# Editing an antibody Fv against a Bacillales flavoprotein

The starting design is an antibody Fv that sits against a predicted flavoprotein from Bacillales, possibly a single domain of that protein.

Target sequence: MDNSFSIFLDTYLDAWRNSSLVDMKDLISQSYEAREITGGNIVDFGYEESLNGWEQGFNFAKENNAQWNIKVVSILPLRKDETMAILSATMVIQGESLKTANLFSNV

Starting design: VH: QVQLQQPGAELVKPGASVKLSCKASGYSSSIPQMHWVKQRPGRGLEWIGRIQRRKGSAAYNEKFKSKATLQVDKPSSTAYMQLSSLTSEDSAVYYCARAFFGFGLGIVYWGQGTTLTVSS VL: QAVVTQESALTTSPGETVTLTCRSSTGAVTTDSDVNWVQEKPDHLFTGLIGGVIIRYPGVPARFSGSLIGDKAALTITGGQTEDEAIYFCALWASINSVFGGGTKLTVL

Co-folded model of the target and the binder:
């Protein structure tokens, strides 16, 4: 795996786990794309939709003292300058978990 | 908080079409997905479909697939639902609604509904 | 085609605990199910209460909680109040077959 993508992914996951919108904004580009798959529901996110979702989700997590449980399921090179990360992300509140989502990231 | 604005009422004739609007503002303006729900008195709630903002693609309840067409206009942050070939069975309150955020947490925020009356 | 079944009506009293249930015809409800609960008050006032089976949305009173009981989702109101008199819908979300239950009319006497 490309070392620069591994460093980006670690930083990205840290921003998410810390519910830091500022750090997330500094990391993603205008070409960022993600796909969330939850219980058969498929929703595509670009830059604007993703920042909106993180802003709301991060504020909710802070207000509820939630923790993020994020696992890297797979890393797939798509093109020479594009890599996809498949993530399993759940929010844990008082020991109870939310649904898993699958996402990809454009680097 | 929740800022989904719908017209209060629409009166239309049988056989016509109508385009119902749902204007999103604040946090709702960049929400990735919008749902539409039908309510008739004593008949509960029926999910019509959903549309994603980014791709403009929609999914429909099979019951409504030939009745409803969903659209999104990104510049105005407005979702639309067109209902065609109207009959008295289409008289109902129609809601737009959205999830709080991604992760499949369901519908939290509802518009106040548009009461559609199909009357000869 | 999924059918979501709820009690048609329940009666409680102020201060009492009441539990509403939600069953799916397609199988047991689990924590992986996308179940949410919605309250309808008079004049078509809809408010989301619970999502992801257990997650209380912002602004929802702490007396509302979501859980699993056997193969069903459950909404529990602990110490119910007169303003909790409403119709409560459970919904099972899916990309094609999102389905509402028939609603439970809760009366608080």
């Amino acid at each position: 795996m490309d070392n620069s993508f591994s460093i980006f992914l670690d930083t990205y996951l840290d921003a998410w786990r810390n519910s830091s919108l500022v750090d997330m904004k500094d990391l993603i580009s205008q070409s960022y794309e993600a796909r969330e798959i939850t219980g058969g529901n498929i929703v595509d996110f670009g830059y604007e939709e993703s920042l909106n979702g993180w802003e709301q989700g991060f504020n909710f997590a802070k207000e509820n003292n939630a923790q993020w449980n994020i696992k890297v399921v797979s890393i797939l090179p798509l093109r020479k300058d594009e890599t996809m990360a498949i993530l399993s992300a759940t929010m844990v509140i008082q020991g109870e978990s939310l649904k898993t989502a699958n996402l990809f990231s454009n680097v | 908080q929740v800022q989904l604005q719908q017209p209060g009422a629409e009166l239309v004739k049988p056989g016509a079409s109508v385009k119902l609007s749902c204007k999103a503002s604040g946090y709702s303006s960049s929400i990735p997905q919008m749902h539409w729900v039908k309510q008739r008195p004593g008949r509960g709630l029926e999910w019509i479909g959903r549309i994603q903002r980014r791709k403009g693609s929609a999914a429909y309840n099979e019951k409504f697939k030939s009745k409803a067409t969903l659209q999104v206009d990104k510049p105005s942050s407005t979702a639309y639902m067109q209902l065609s070939s109207l009959t008295s069975e289409d008289s109902a309150v129609y809601y737009c609604a959205r999830a709080f955020f991604g992760f499949g947490l369901g519908i939290v925020y509802w518009g106040q509904g548009t009461t559609l009356t199909v009357s000869s | 085609q999924a059918v979501v079944t709820q009690e048609s009506a329940l009666t409680t009293s102020p201060g009492e605990t009441v539990t509403l249930t939600c069953r799916s015809s397609t199988g047991a409800v689990t924590t992986d199910s996308d179940v949410n609960w919605v309250q309808e008050k008079p004049d078509h006032l809809f408010t989301g209460l619970i999502g992801g089976v257990i997650i209380r949305y912002p602004g929802v009173p702490a007396r509302f909680s979501g859980s699993l009981i056997g193969d069903k989702a459950a909404l529990t109101i602990t110490g119910g109040q007169t303003e909790d008199e409403a119709i409560y819908f459970c919904a099972l979300w899916a990309s094609i077959n999102s389905v509402f239950g028939g609603g439970t009319k809760l009366t608080v006497l």

The structures and binding effects described here all come from computation, and none is measured in a laboratory. Numbering runs sequentially along each chain, not by an antibody scheme. Binder residues carry VH or VL, and residues without a chain label belong to the target.

VH makes most of the contacts. CDR-H1 lies along a target helix at N52, E55 and Q56. CDR-H2 faces an acidic patch, where VH R53 forms salt bridges with E48 and E49, and VH R54 with E33. CDR-H3 and CDR-L2 cover nonpolar surface around F60 and L98.

Each design is compared with its parent, the best design so far.

## 1. VH Q33V and VH G104A

These edits leave predicted binding about unchanged. Valine keeps the packing on V43 but cannot reproduce glutamine's hydrogen bond to N41, and the alanine finds no steady partner. VH R50 also releases N41, while VH K55 gains a salt bridge with D44, which may compensate. The starting design remains the parent.

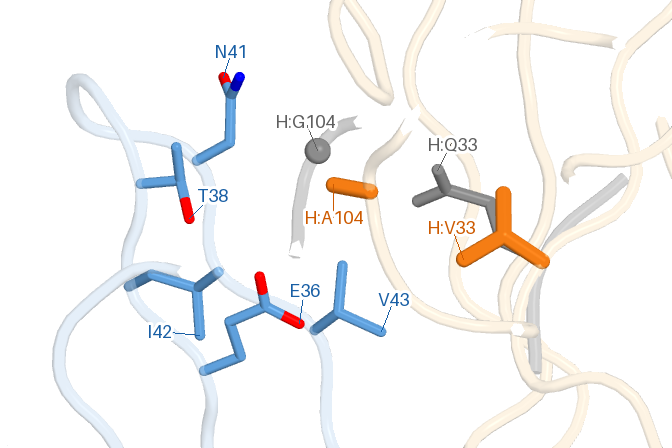
VH Q33V and VH G104A near target E36, T38, N41 and V43, with old side chains gray, new ones orange and target residues blue. Here and below, any dashes link polar atoms that lie close in one sampled model; a bond that most other predictions lack is treated as absent in the text.

## 2. VH Q52N and VH G104N

By the model, this design is far less likely to bind. VH Q52 hydrogen-bonds to both the side chain and backbone of D44 in the parent, and the shorter asparagine may not reach. However, the new complex has no reliable placement, so neither edit can be blamed.

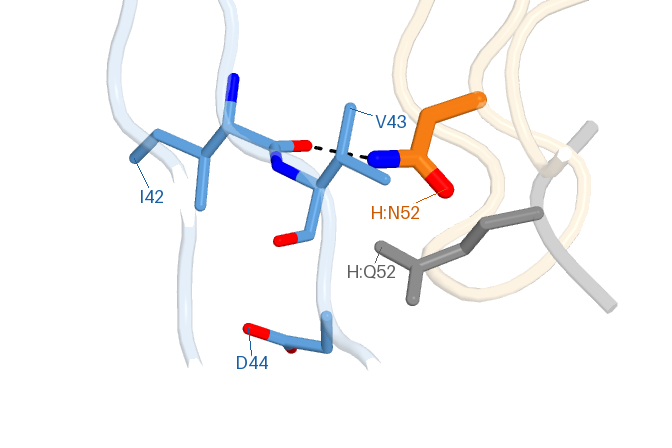
VH Q52N beside target I42, V43 and D44.

## 3. VH R54K and VH L105N

Together these are predicted to destabilize the complex. Lysine keeps the E33 salt bridge and touches F45 and G46, but loses arginine's packing on D44 and E49. The asparagine leaves L98 for T38 and N41, hydrogen-bonding to the T38 backbone. That polar contact may be a poor exchange for leucine's nonpolar packing. The parent stays.

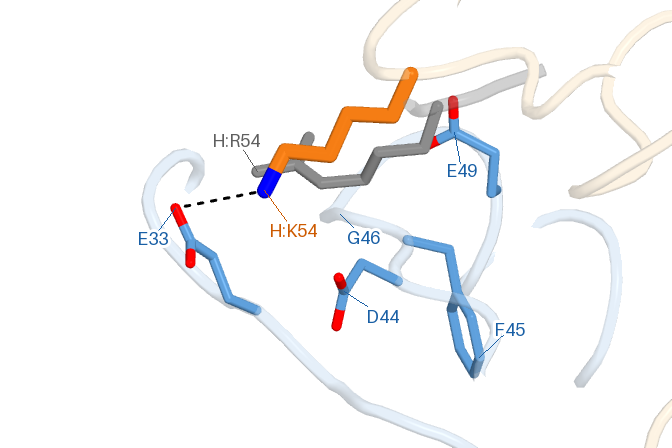
VH R54K among target E33, D44, F45, G46 and E49.

## 4. VH Y27H and VH F103D

The model finds this design about as likely to bind as the parent, which is retained. Histidine preserves the backbone hydrogen bond to N52 but gives up tyrosine's contacts with E55 and Q56. VH F103 only grazes the target in this pose, so it probably has little to lose, and the aspartate gains a hydrogen bond to N41.

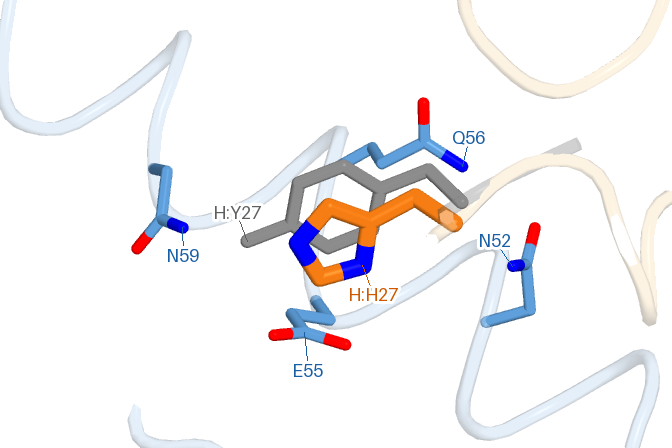
VH Y27H near target N52, E55, Q56 and N59.

## 5. VH I31L and VL A94V

This pair makes binding less likely, by the model, and is dropped. Leucine, like isoleucine, only brushes the helix around N52 and Q56. Neither residue at VL 94 holds a target contact, and VL D32 even gains a salt bridge with K99. The contacts do not explain the decline.

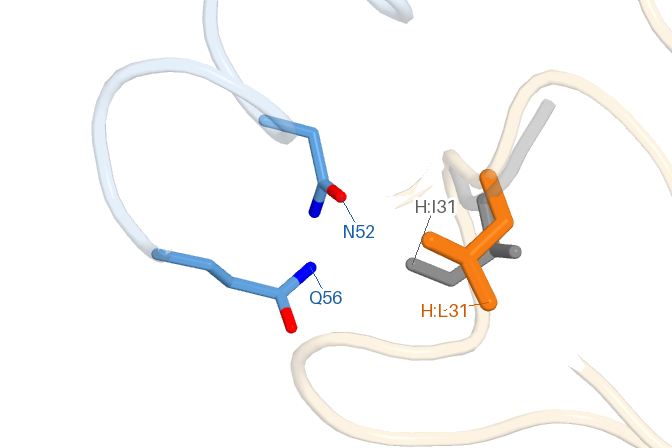
VH I31L beside target N52 and Q56.

## 6. VH I31Y and VH R53K

The prediction is a less stable complex, so the parent stays. Tyrosine, like the isoleucine before it, makes little contact. Lysine keeps the positive charge, yet both salt bridges with E48 and E49 disappear. Arginine's broad guanidinium group probably spans two carboxylates better than a single amino group can, although the tyrosine may share the cost.

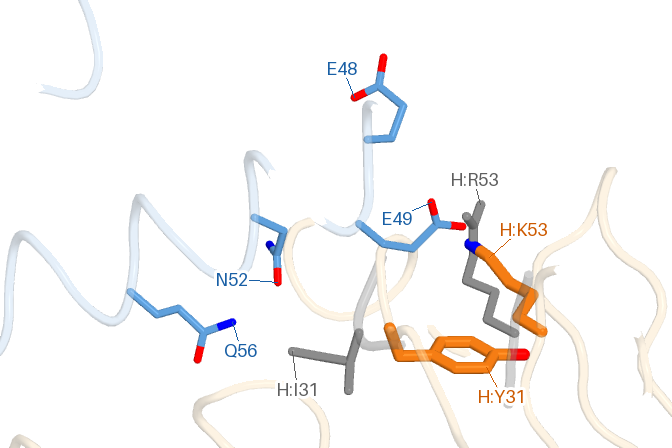
VH R53K and VH I31Y near target E48, E49, N52 and Q56.

## 7. VH S30T and VH R54H

By the model, this design is far more likely to bind, and it becomes the parent. Serine only rests against N52, whereas threonine hydrogen-bonds to it and packs on E48. Histidine gives up the E33 salt bridge, still packs on E33, F45 and G46, and hydrogen-bonds to the G46 backbone.

The pose also shifts. VH Q33 trades N41 for the I42 backbone, and VH F100 and VH F103 reach G53 and G57, respectively. Helix glycines leave room for rings to approach closely, so the gain may come from this reseating. Neither edit can take sole credit.

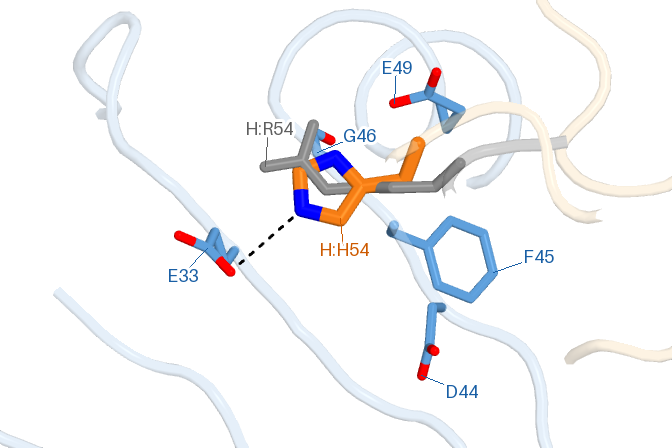
VH R54H among target E33, D44, F45, G46 and E49.

## 8. VH I31G and VH G102S

These edits are predicted to stabilize the complex, and both carry forward into a new parent. VH 31 stays at the fringe of the interface. VH 102 goes from brushing E36 to packing on G53, which VH F100 vacates. Serine may fit the space over that glycine, while removing the isoleucine may let CDR-H1 settle. Their contributions cannot be separated.

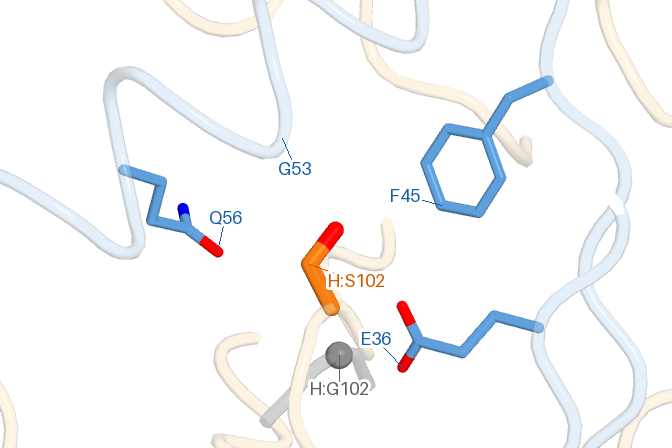
VH G102S near target E36, F45, G53 and Q56.

## 9. VH Q52E and VH F103P

The model rates this design less likely to bind, and it is set aside. In the current parent, VH F103 fills a largely aromatic pocket formed by W16, W54, G57, W68 and M91, and its backbone hydrogen-bonds to E36. Proline keeps only part of that packing and has no backbone NH to donate. Glutamate retains the bond to the D44 backbone but puts a negative charge beside that acidic side chain. Both edits plausibly hurt.

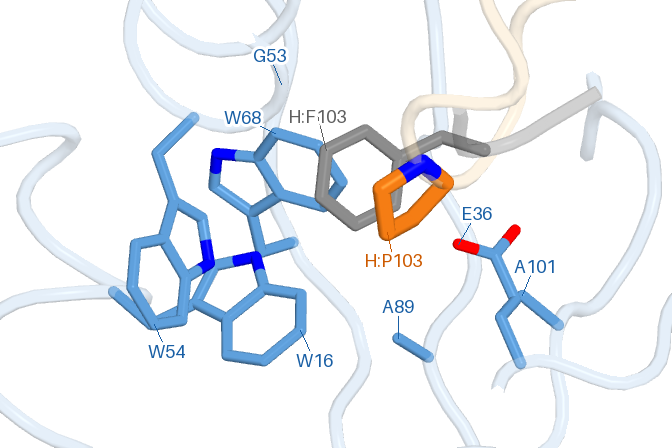
VH F103P among target W16, E36, W54, W68 and A101.

## 10. VH F103P and VL W93F

This combination is predicted to destabilize the complex and is not kept. Proline touches W16, A89 and A101, but loses the rest of the pocket and the E36 bond. VL 93 binds N41 through its backbone, which phenylalanine preserves. Since proline appears in two weaker designs, the underfilled pocket is the likelier cause.

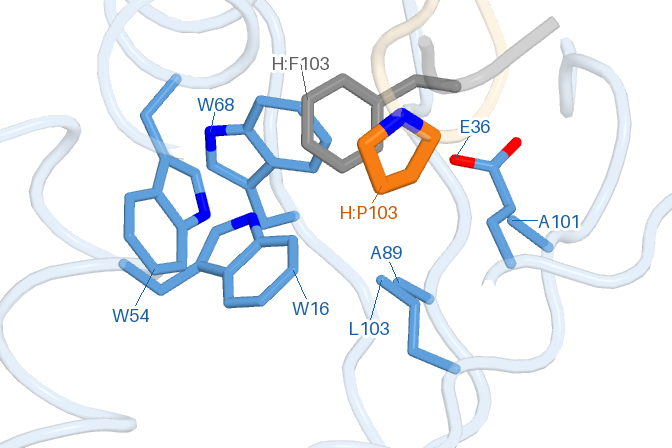
VH F103P near target W16, E36, W54, W68, A89 and A101.

## 11. VH R53D and VL D32N

Binding becomes far less likely, by the model, and the parent stands. Aspartate replaces the salt bridges to E48 and E49 with a like charge next to E49. The VL edit exchanges one glancing contact near G39 and K99 for another. Charge reversal against the acidic helix is therefore the more probable explanation.

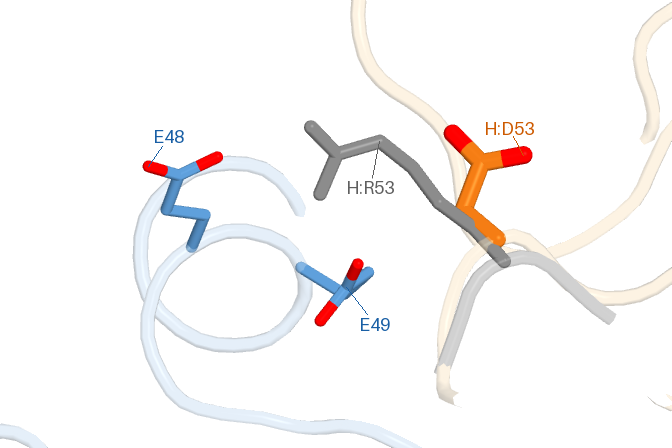
VH R53D facing target E48 and E49.

## 12. VH Y27L and VL G52S

Predicted stability hardly moves, and neither edit is adopted. Leucine keeps the backbone bond to N52 and the packing on E55, losing tyrosine's hydrogen bond to N59. VL 52 only skims K99 before and after. As design 4 also suggests, VH 27 seems tolerant of other side chains, perhaps because its backbone supplies the lasting contact.

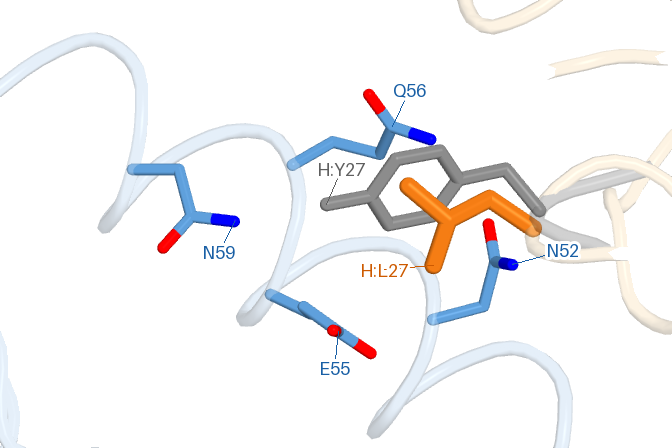
VH Y27L beside target N52, E55, Q56 and N59.

## 13. VH K55R and VL D32Y

The model sees no appreciable change in the likelihood of binding, so the parent stays. Arginine keeps the salt bridge that lysine now makes with E33. Tyrosine turns a marginal position into a busy one, packing on G39, K99 and T100 and hydrogen-bonding to the last two. Contacts on this loop may simply be worth little.

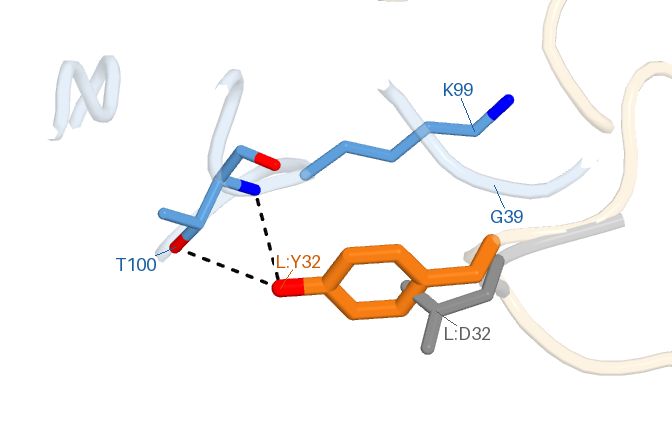
VL D32Y against target G39, K99 and T100.

## 14. VH T30K and VH Q33Y

These edits are predicted to destabilize the complex severely and are discarded. Lysine still packs on E48 but forms no salt bridge there, and threonine's bond to N52 is lost. Tyrosine preserves the contacts with I42 and V43, yet VH Q52 loses its packing and side-chain bond with D44. The missing N52 bond, crowding by the ring, or both could be responsible.

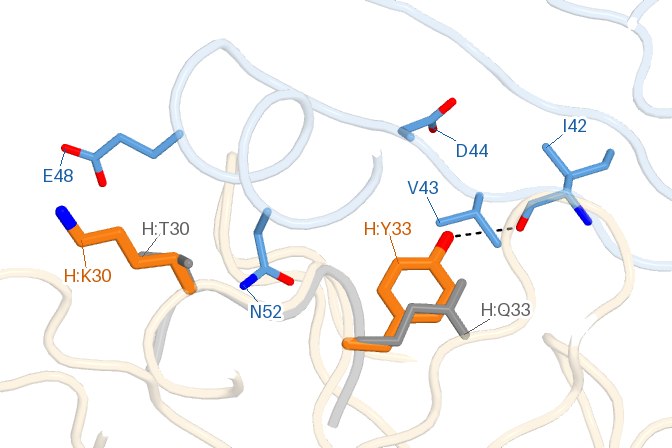
VH T30K and VH Q33Y near target I42, V43, D44, E48 and N52.

## 15. VH Q33L and VH H54Y

This design is less likely to bind than the parent, by the model, and goes no further. Leucine keeps V43 but cannot hydrogen-bond to the I42 backbone. Tyrosine extends histidine's contacts with F45 and G46 to E33, D44 and E49, including a hydrogen bond to E33. The lost backbone bond may outweigh these gains, or the larger ring may fit less comfortably.

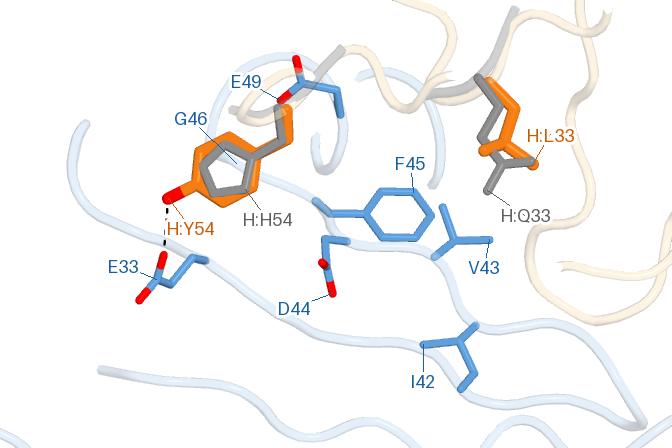
VH H54Y and VH Q33L along target E33, I42, V43, D44, F45 and G46.

## 16. VH F103N and VL A94H

The predicted result is a far less stable complex, and the parent is retained. Asparagine leaves the aromatic pocket entirely, bonding instead to E36 and N41. Histidine loses alanine's faint contact with G40 and N41, and the bonds from VH Q33 to I42 and from VH Q52 to the D44 side chain break. Emptying the pocket probably matters most. The unchanged prediction with aspartate in design 4 comes from the earlier pose, where the pocket is unused.

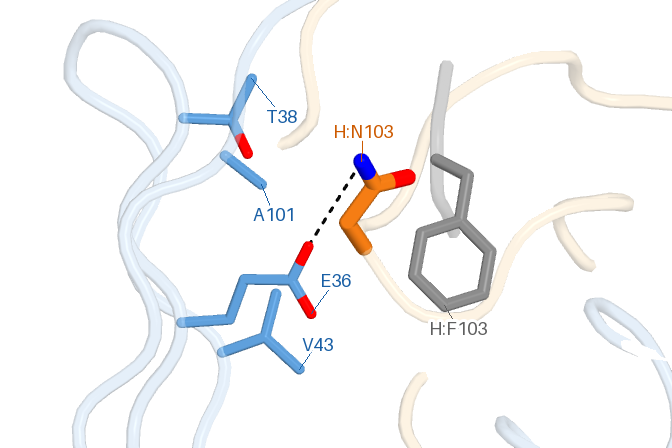
VH F103N near target E36, T38, V43 and A101, with the old binder laid onto the new pose.

## 17. VH L105K and VL S33E

By the model, these edits make binding less likely. VH L105 packs on Q56, F60 and M91 in the parent, whereas lysine abandons that mostly nonpolar surface and only brushes K99. Glutamate loses serine's backbone bond to K99 and finds no steady contact, despite its complementary charge. With design 3, this suggests that VH 105 favors a hydrophobic side chain, though neither design isolates it.

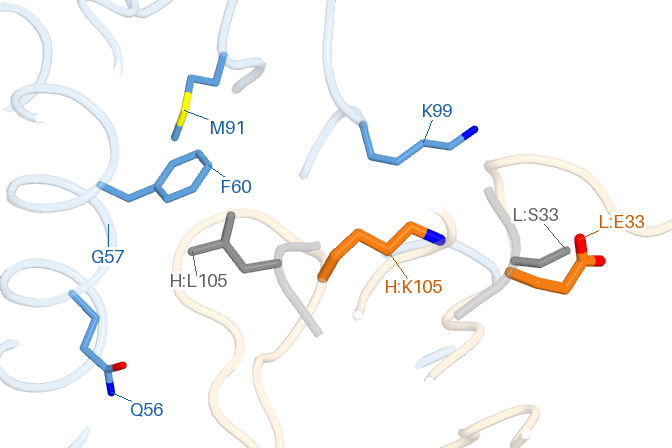
VH L105K and VL S33E near target Q56, G57, F60, M91 and K99.

## What this target wants from a binder

The best overall is design 8, carrying VH S30T, VH I31G, VH R54H and VH G102S. By the model, it is far more likely to bind than the starting design, and its interface is predicted with confidence.

Final design: VH: QVQLQQPGAELVKPGASVKLSCKASGYSSTGPQMHWVKQRPGRGLEWIGRIQRHKGSAAYNEKFKSKATLQVDKPSSTAYMQLSSLTSEDSAVYYCARAFFSFGLGIVYWGQGTTLTVSS VL: QAVVTQESALTTSPGETVTLTCRSSTGAVTTDSDVNWVQEKPDHLFTGLIGGVIIRYPGVPARFSGSLIGDKAALTITGGQTEDEAIYFCALWASINSVFGGGTKLTVL

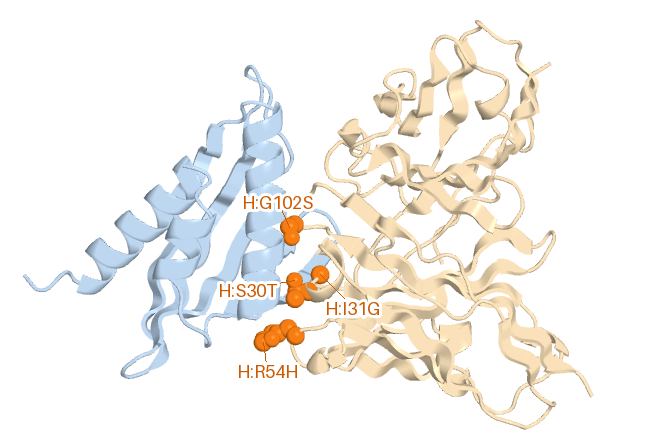
The final complex, with the target pale blue, the binder pale orange and side chains that differ from the start as orange spheres.

The predictions favor a hydrophobic anchor from CDR-H3: phenylalanine at VH 103 in the pocket lined by W16, W54, W68 and M91, and leucine at VH 105 against F60. At the acidic patch, they favor arginine at VH 53 for E48 and E49, and a basic residue at VH 55 for E33. Along the target strand, neutral glutamines at VH 33 and VH 52 supply hydrogen bonds to I42 and D44.

Compact residues complete the favored fit: threonine at VH 30 by N52, glycine at VH 31, histidine at VH 54 over F45 and G46, and serine at VH 102 over G53. VH 27 and VL 32 appear more forgiving.

The predictions argue against negative charge facing D44 or E49, against proline or polar replacements for the seated hydrophobic anchor, and against adding bulk merely to collect contacts. Because the edits come in pairs, each single-position preference remains an inference.